Side-chain replacements in a minibinder against a gamma-butyrobetaine hydroxylase-like domain

The target was a gamma-butyrobetaine hydroxylase-like N-terminal domain-containing protein.

Target sequence: MADADWPIEIKLSRDGRVLTLTWADGRSDALSAELLRVESPSAEVQGHSAEQKTIVAGKRDVAIRDVQEVGSYAVRLVFNDGHDTGIFTWPALRRFGREGDELFAAYEKALAERGLSRG

Starting minibinder: GLSPEERARRKRRRLALMRGFFENVERRLPPSLRRRFRRAAERELREAEEAPEGEEDEDSEWYYRAPRLYHELFKAEGPEQEEALDRIEAQ

Predicted starting complex, target first:
Amino acid sequence: MADADWPIEIKLSRDGRVLTLTWADGRSDALSAELLRVESPSAEVQGHSAEQKTIVAGKRDVAIRDVQEVGSYAVRLVFNDGHDTGIFTWPALRRFGREGDELFAAYEKALAERGLSRG
Amino acid sequence: GLSPEERARRKRRRLALMRGFFENVERRLPPSLRRRFRRAAERELREAEEAPEGEEDEDSEWYYRAPRLYHELFKAEGPEQEEALDRIEAQ
Repeated sequence: MADADWPIEIKLSRDGRVLTLTWADGRSDALSAELLRVESPSAEVQGHSAEQKTIVAGKRDVAIRDVQEVGSYAVRLVFNDGHDTGIFTWPALRRFGREGDELFAAYEKALAERGLSRG
Repeated sequence: GLSPEERARRKRRRLALMRGFFENVERRLPPSLRRRFRRAAERELREAEEAPEGEEDEDSEWYYRAPRLYHELFKAEGPEQEEALDRIEAQ
């Protein structure tokens, strides 16, 4: 785990659609609620293997309603669609900051392949 | 505005995140500095718990913000660690 994986600031936009983390190395990552929702580490989304991952559609307008501490290593995000089972560790959030565009592009492709939409 | 219950809940979450950050800072310190740090961190947490609600960012809601001097200590290495802790103790 990189030394810069600890956040020094966590802030949620007033509309709940952007979670911003500032890390110890000074980098700031702005993560959309939609990205976090559709890539949630919850078993309900990820399943027990990559083949079991659920492609979650219709989340264009999802927002984060609450951010809840989990020990000293993560947060649980509560979304306005009722999803609250994802525990986002600091390394996972940092990875979303680095790889979020690629993850979201793959998500959009997966939706298109299935005839689904973001909503 | 937020209801009093919602404000209290957010304060508890901020304190929990602050405590977690302080625990991480402590683990990064050499053993010789840990007791001094723990004493300062406990004071900081107590003061934060007793403080009235602070002002929020106009465009957002804060769930956690590390105190600046503790952020400086978190980044420090070697002799700079004690220097940063000296600044924290002097505030």

All structures and binding outcomes described here were predicted by computation, and none was measured in an experiment.

Round 1 put tyrosine in place of the binder's Asp59, and predicted affinity was lower than for the starting design. This loop residue had shared a backbone hydrogen bond with target Arg14. The variant could not be placed reliably on the target, so its contacts offered no explanation.

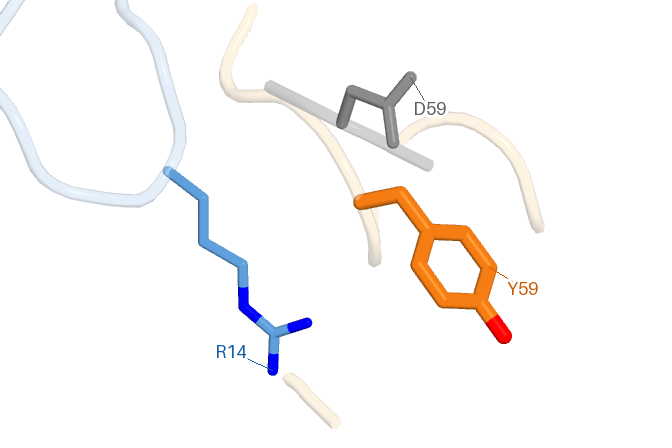
Tyrosine in place of Asp59 near target Arg14, with the old side chain gray, the new one orange and the target's residues blue. Here and below, any dashes link polar atoms that lie close in one sampled model; the text goes by what most predictions agree on, which may be fewer bonds.

Round 2, with tyrosine in place of Ala66, came out behind in the prediction. The loop alanine had rested against target Ile8, their backbones hydrogen-bonded. No dependable binding arrangement emerged, perhaps because the site had little room for a ring.

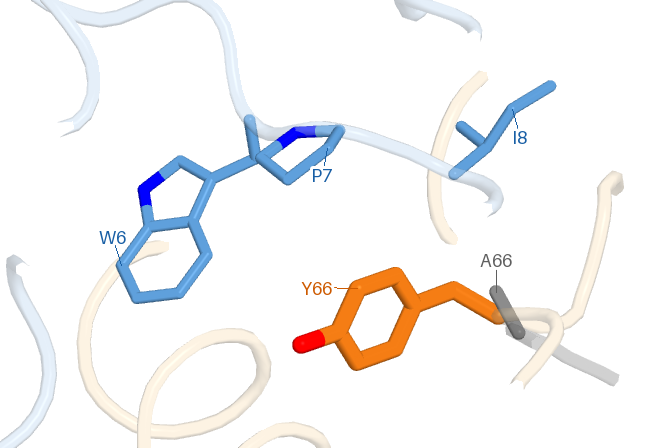
Tyrosine in place of Ala66, with target Trp6, Pro7 and Ile8.

Round 3 combined valine in place of Arg13 with glutamine in place of Leu17 and was predicted to bind more weakly. In the binder's first helix, Arg13 had formed a salt bridge with target Asp66, and Leu17 had touched target Glu69. The modelled complex was uncertain, and neither replacement could be blamed separately.

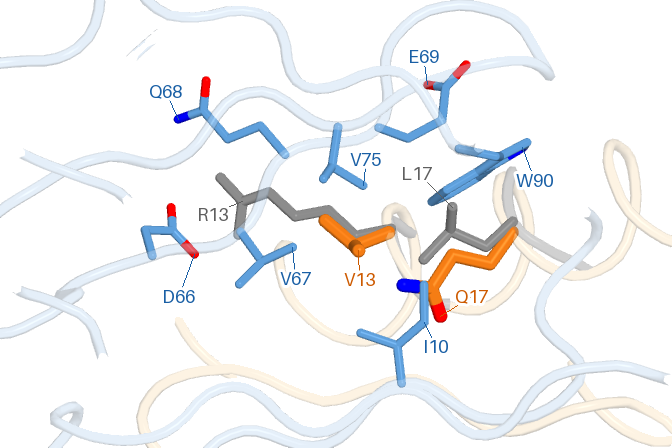
Valine in place of Arg13 and glutamine in place of Leu17, overlaid on the earlier pose near target Asp66, Glu69 and Trp90.

Round 4 tried lysine in place of Trp62 and valine in place of Tyr64, which lowered predicted affinity. These aromatic residues of the binder's strand had together covered target Ile8 through Lys11. Losing both broad surfaces may explain why the variant found no convincing position.

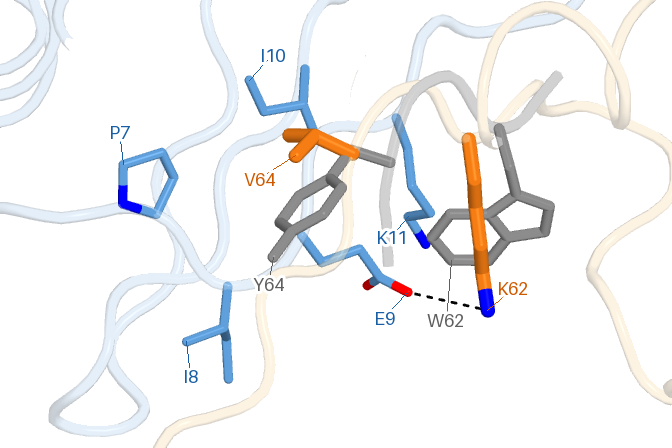
Lysine in place of Trp62 and valine in place of Tyr64, along target Pro7 to Lys11.

In round 5, proline in place of Glu61 and glutamine in place of Ala66 came out behind in the prediction. The original residues had made backbone hydrogen bonds to target Leu12 and Ile8, respectively. Proline lacks an amide hydrogen and often disrupts strands, but its role was not isolated, and the new complex was too uncertain to interpret.

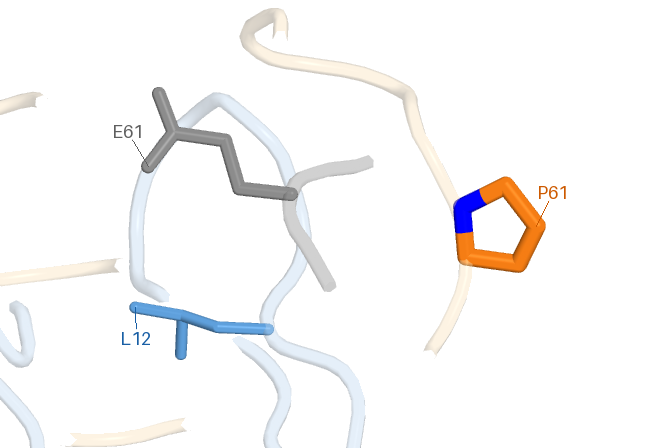
Proline in place of Glu61, overlaid on the earlier pose beside target Leu12.

Round 6 put threonine in place of Arg13 and glycine in place of Tyr63, and the design was predicted to bind far more tightly. Position 13 traded its contacts with target Asp66, Val67 and Gln68 for a hydrogen bond to target Glu69. Tyr63 had bonded to the backbone of target Ile10 and lain against Leu12 and Val67, whereas glycine only grazed the target.

Meanwhile, binder Trp62 left target Glu9, reached Ile10 and gained a backbone bond to Leu12, and binder Phe21 met target Ile8. Removing the tyrosine may have let the strand settle differently, though neither replacement was tested alone. Both were carried forward as the running best.

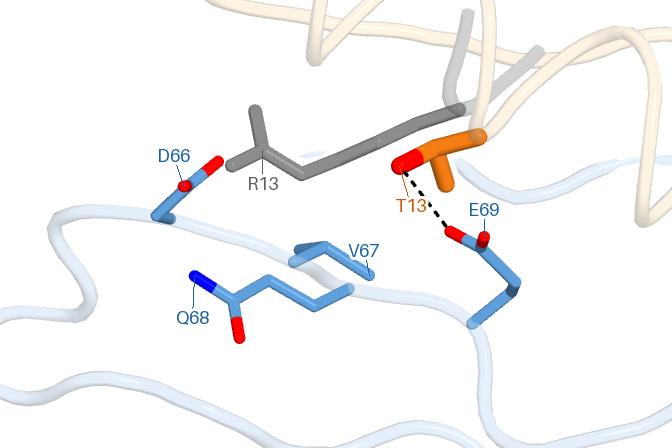
Threonine in place of Arg13, with target Asp66 to Glu69.

With glutamate in place of Asn24 in round 7, predicted affinity was higher. Both side chains lay against target Trp6 from the first helix. Binder Leu17 regained target Glu69 and binder Phe74 regained Trp6, while binder Tyr64 lost Ile8. Glutamate favors helices more than asparagine does and may have steadied this one. The variant became the running best.

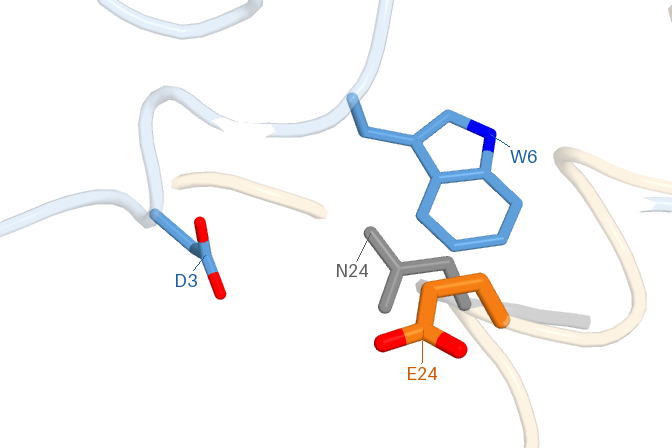
Glutamate in place of Asn24, with target Asp3 and Trp6.

Round 8 tried leucine in place of Glu61, and predicted affinity was about the same. Leucine kept the backbone bond to target Leu12 and the contacts with Leu12 and Arg14, suggesting that this strand position did not need a charge. The running best kept Glu61.

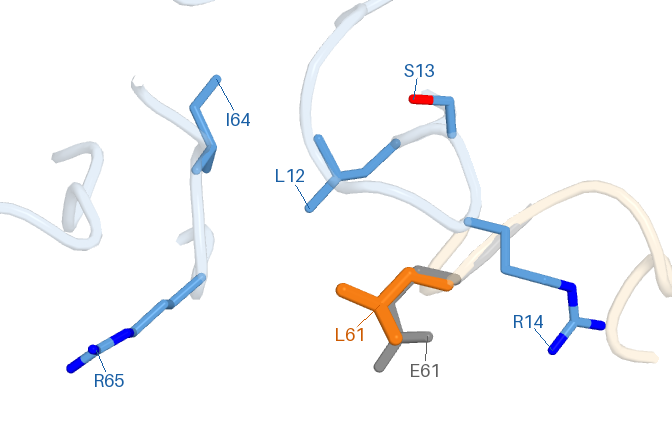
Leucine in place of Glu61, with target Leu12, Arg14 and Arg65.

Round 9, with tyrosine in place of Arg28, was predicted to bind more weakly. The arginine, in the first helix, had made no lasting target contact, whereas tyrosine reached target Ala2. Binder Glu24 also came close to target Asp3, and repulsion between these acids may have outweighed the added contact.

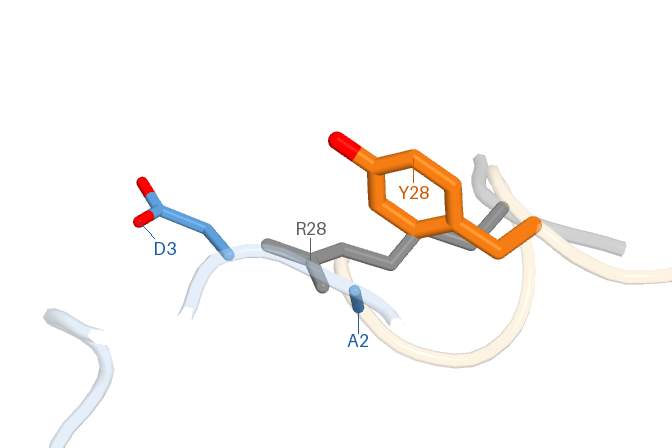
Tyrosine in place of Arg28, with target Ala2 and Asp3.

Round 10 paired leucine in place of Glu61 with glutamine in place of Lys75 and came out behind in the prediction. Position 61 kept its contacts. In the third helix, Gln75 touched target Ala24 and hydrogen-bonded to its backbone, where lysine had only skimmed that residue. Since Leu61 alone had been neutral, glutamine was the likelier cause, although the contacts did not show why.

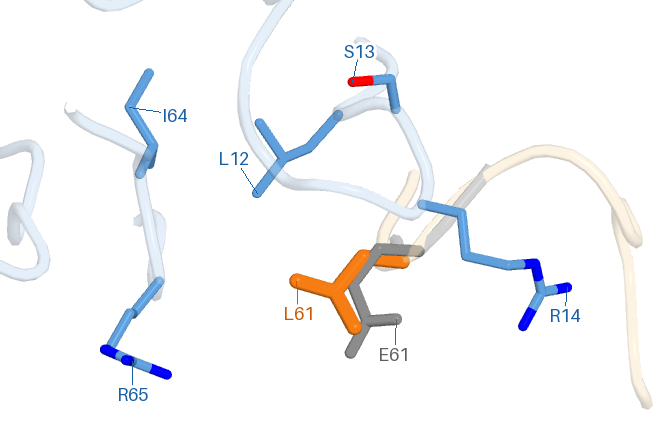
Leucine in place of Glu61, beside target Leu12, Ser13 and Arg14.

In round 11, valine in place of Arg10 and glutamine in place of Tyr64 gave far lower predicted affinity. Position 64 lost its backbone bond and packing with target Ile10. The binder shifted, and Val10 in the first helix met target Leu12, whereas the arginine had lightly touched target Arg65 and Asp66. Loop contacts with target Lys11 and Arg14 also disappeared. A loosened strand was a plausible cause, but either replacement could have contributed.

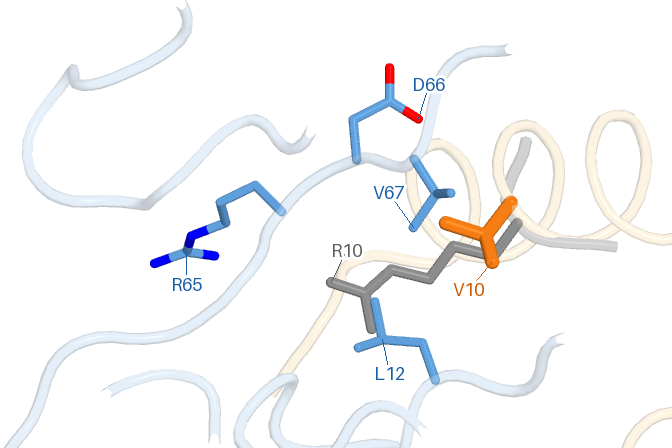
Valine in place of Arg10 near target Leu12, Arg65 and Asp66, with the old binder overlaid on the new pose.

Round 12 put isoleucine in place of Phe21 and serine in place of Gly63, and the variant was predicted to bind far more weakly. From the first helix, Phe21 had spanned target Trp6 and Ile8, while isoleucine merely brushed Pro7. Ser63 gained contact with target Lys11. The lost hydrophobic packing probably mattered, though serine's share was unknown.

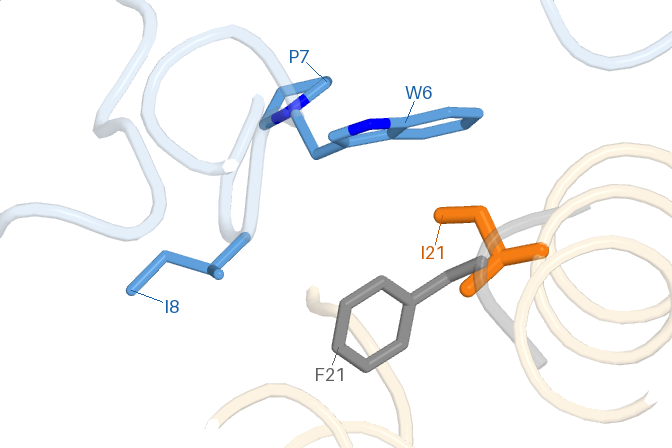
Isoleucine in place of Phe21, with target Trp6, Pro7 and Ile8.

Histidine in place of Arg28, in round 13, came out about level in the prediction and was not kept. Like tyrosine, it touched target Ala2, but no close approach of binder Glu24 to target Asp3 appeared. Reaching Ala2 seemed to offer little in itself.

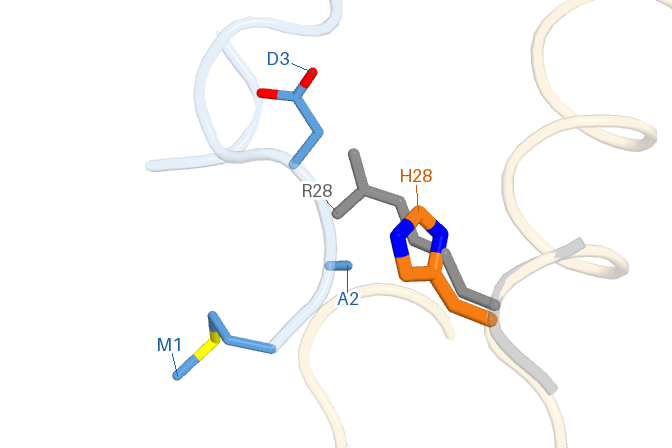
Histidine in place of Arg28, with target Met1, Ala2 and Asp3.

Round 14 tried aspartate in place of Glu61, leaving predicted affinity essentially unchanged. The shorter residue gave up the backbone bond to target Leu12, touched Leu12 and Ser13, and hydrogen-bonded to the backbone of Arg14. Gains and losses elsewhere may have balanced, and the running best stayed as it was.

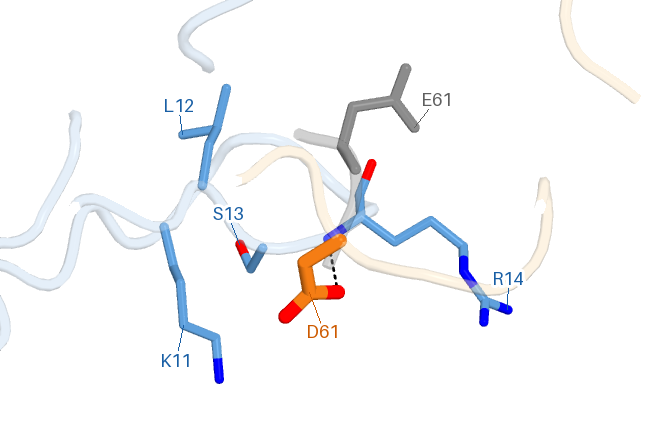
Aspartate in place of Glu61, with target Lys11 to Arg14.

Round 15, with leucine in place of Phe21, came out far behind in the prediction. Leucine held target Trp6 but lost Ile8, and the binder's acidic loop lost bonds to target Lys11 and Arg14. This single replacement suggested that hydrophobicity was not enough, and that bridging the two target residues took the ring's reach and flat face.

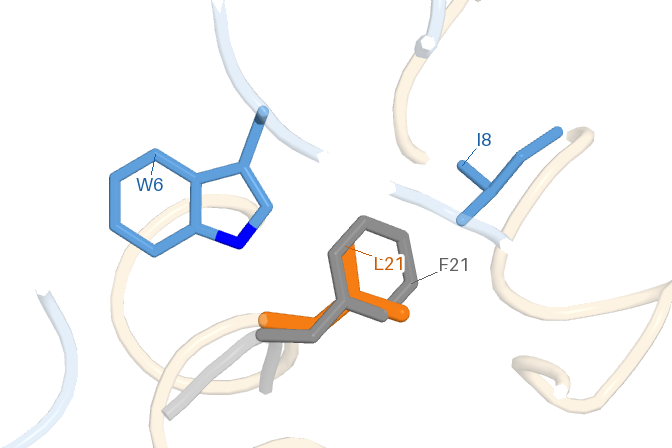
Leucine in place of Phe21, with target Trp6 and Ile8.

Round 16 combined leucine in place of Glu61 with phenylalanine in place of Trp62 and was predicted to bind more tightly. Both positions kept their backbone bonds to target Leu12, and Leu61 also reached target Arg65. Tryptophan had lain against target Ile10, Leu12 and Val67; phenylalanine kept only Val67, while binder Leu17 gained Ile10. Because Leu61 alone had been neutral, the smaller ring probably fitted better, possibly with the leucine's help. Both replacements entered the running best.

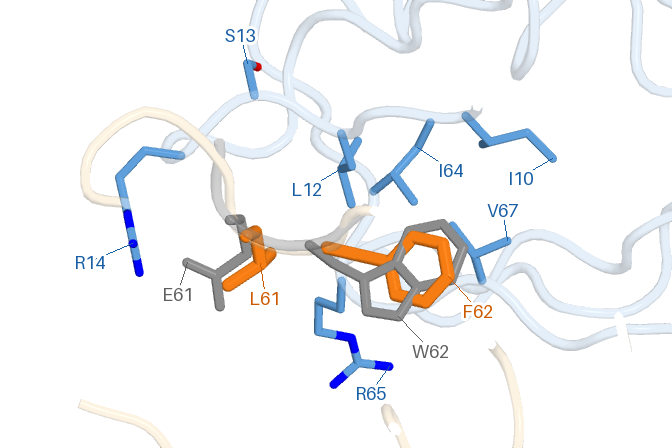
Leucine in place of Glu61 and phenylalanine in place of Trp62, with target Ile10, Leu12, Arg14, Arg65 and Val67.

With alanine in place of Ser60 and phenylalanine in place of Tyr64 in round 17, predicted affinity was lower. The loop serine had touched target Lys11 and bonded through its backbone to Arg14, whereas alanine made only glancing contact. Phe64 lost the tyrosine's hold on target Ile10. Each replacement removed a hydroxyl, and either loss could have unsettled the strand.

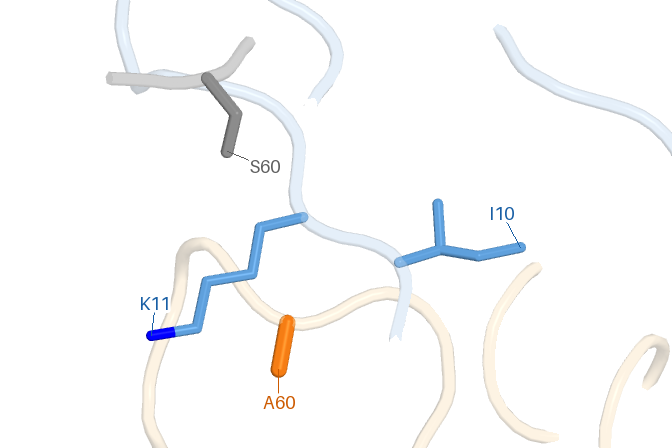
Alanine in place of Ser60 near target Ile10 and Lys11, with the old binder overlaid on the new pose.

Round 18 put methionine in place of Phe74 and came out behind in the prediction. From the third helix, phenylalanine had touched target Trp6 and Ala24. Methionine exchanged Ala24 for target Asp5, and the binder shifted, breaking the salt bridge from its Arg9 to target Asp66. The rigid ring may have braced the complex better than a flexible chain.

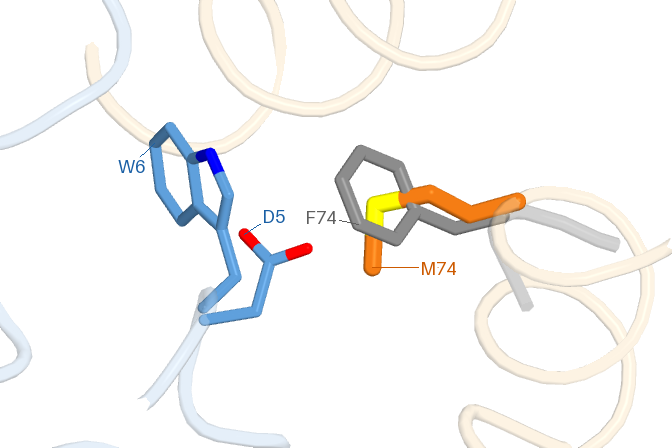
Methionine in place of Phe74 near target Asp5 and Trp6, with the old binder overlaid on the new pose.

The best design overall came from round 16 and carried Thr13, Glu24, Leu61, Phe62 and Gly63. It was predicted to bind far more tightly than the start, with a confidently modelled interface.

Final minibinder: GLSPEERARRKRTRLALMRGFFEEVERRLPPSLRRRFRRAAERELREAEEAPEGEEDEDSLFGYRAPRLYHELFKAEGPEQEEALDRIEAQ

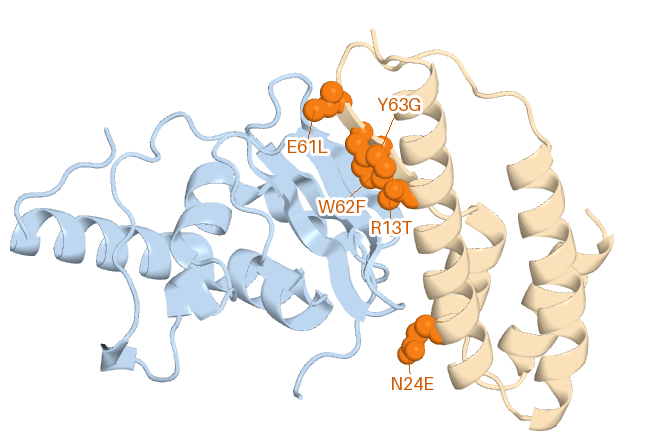
The whole final complex, with the target pale blue, the binder pale orange and the side chains that differ from the start as orange spheres.

The predictions favored a binder whose strand and flanking loops paired with the target's backbone: Asp59 with target Arg14, Leu61 and Phe62 with target Leu12, Tyr64 with target Ile10, and Ala66 with target Ile8. Binder position 61 tolerated leucine or an acid, while phenylalanine at 62 and glycine at 63 did best, each introduced as part of a pair. From the helices, the predictions favored aromatic rings at binder positions 21 and 74 and glutamate at 24, all against target Trp6, with Leu17 covering target Ile10 and Trp90. Salt bridges from binder Arg9 and Arg10 to target Asp66, and from binder Arg65 to target Glu9, completed the interface.

The binder replacements to avoid, by these predictions, were leucine at 21, methionine at 74, and tyrosine at 28, 59 or 66. Isoleucine at 21, proline at 61, glutamine at 75 and every replacement of Tyr64 also fell behind, but they were tried only in pairs, so the case against them was less certain.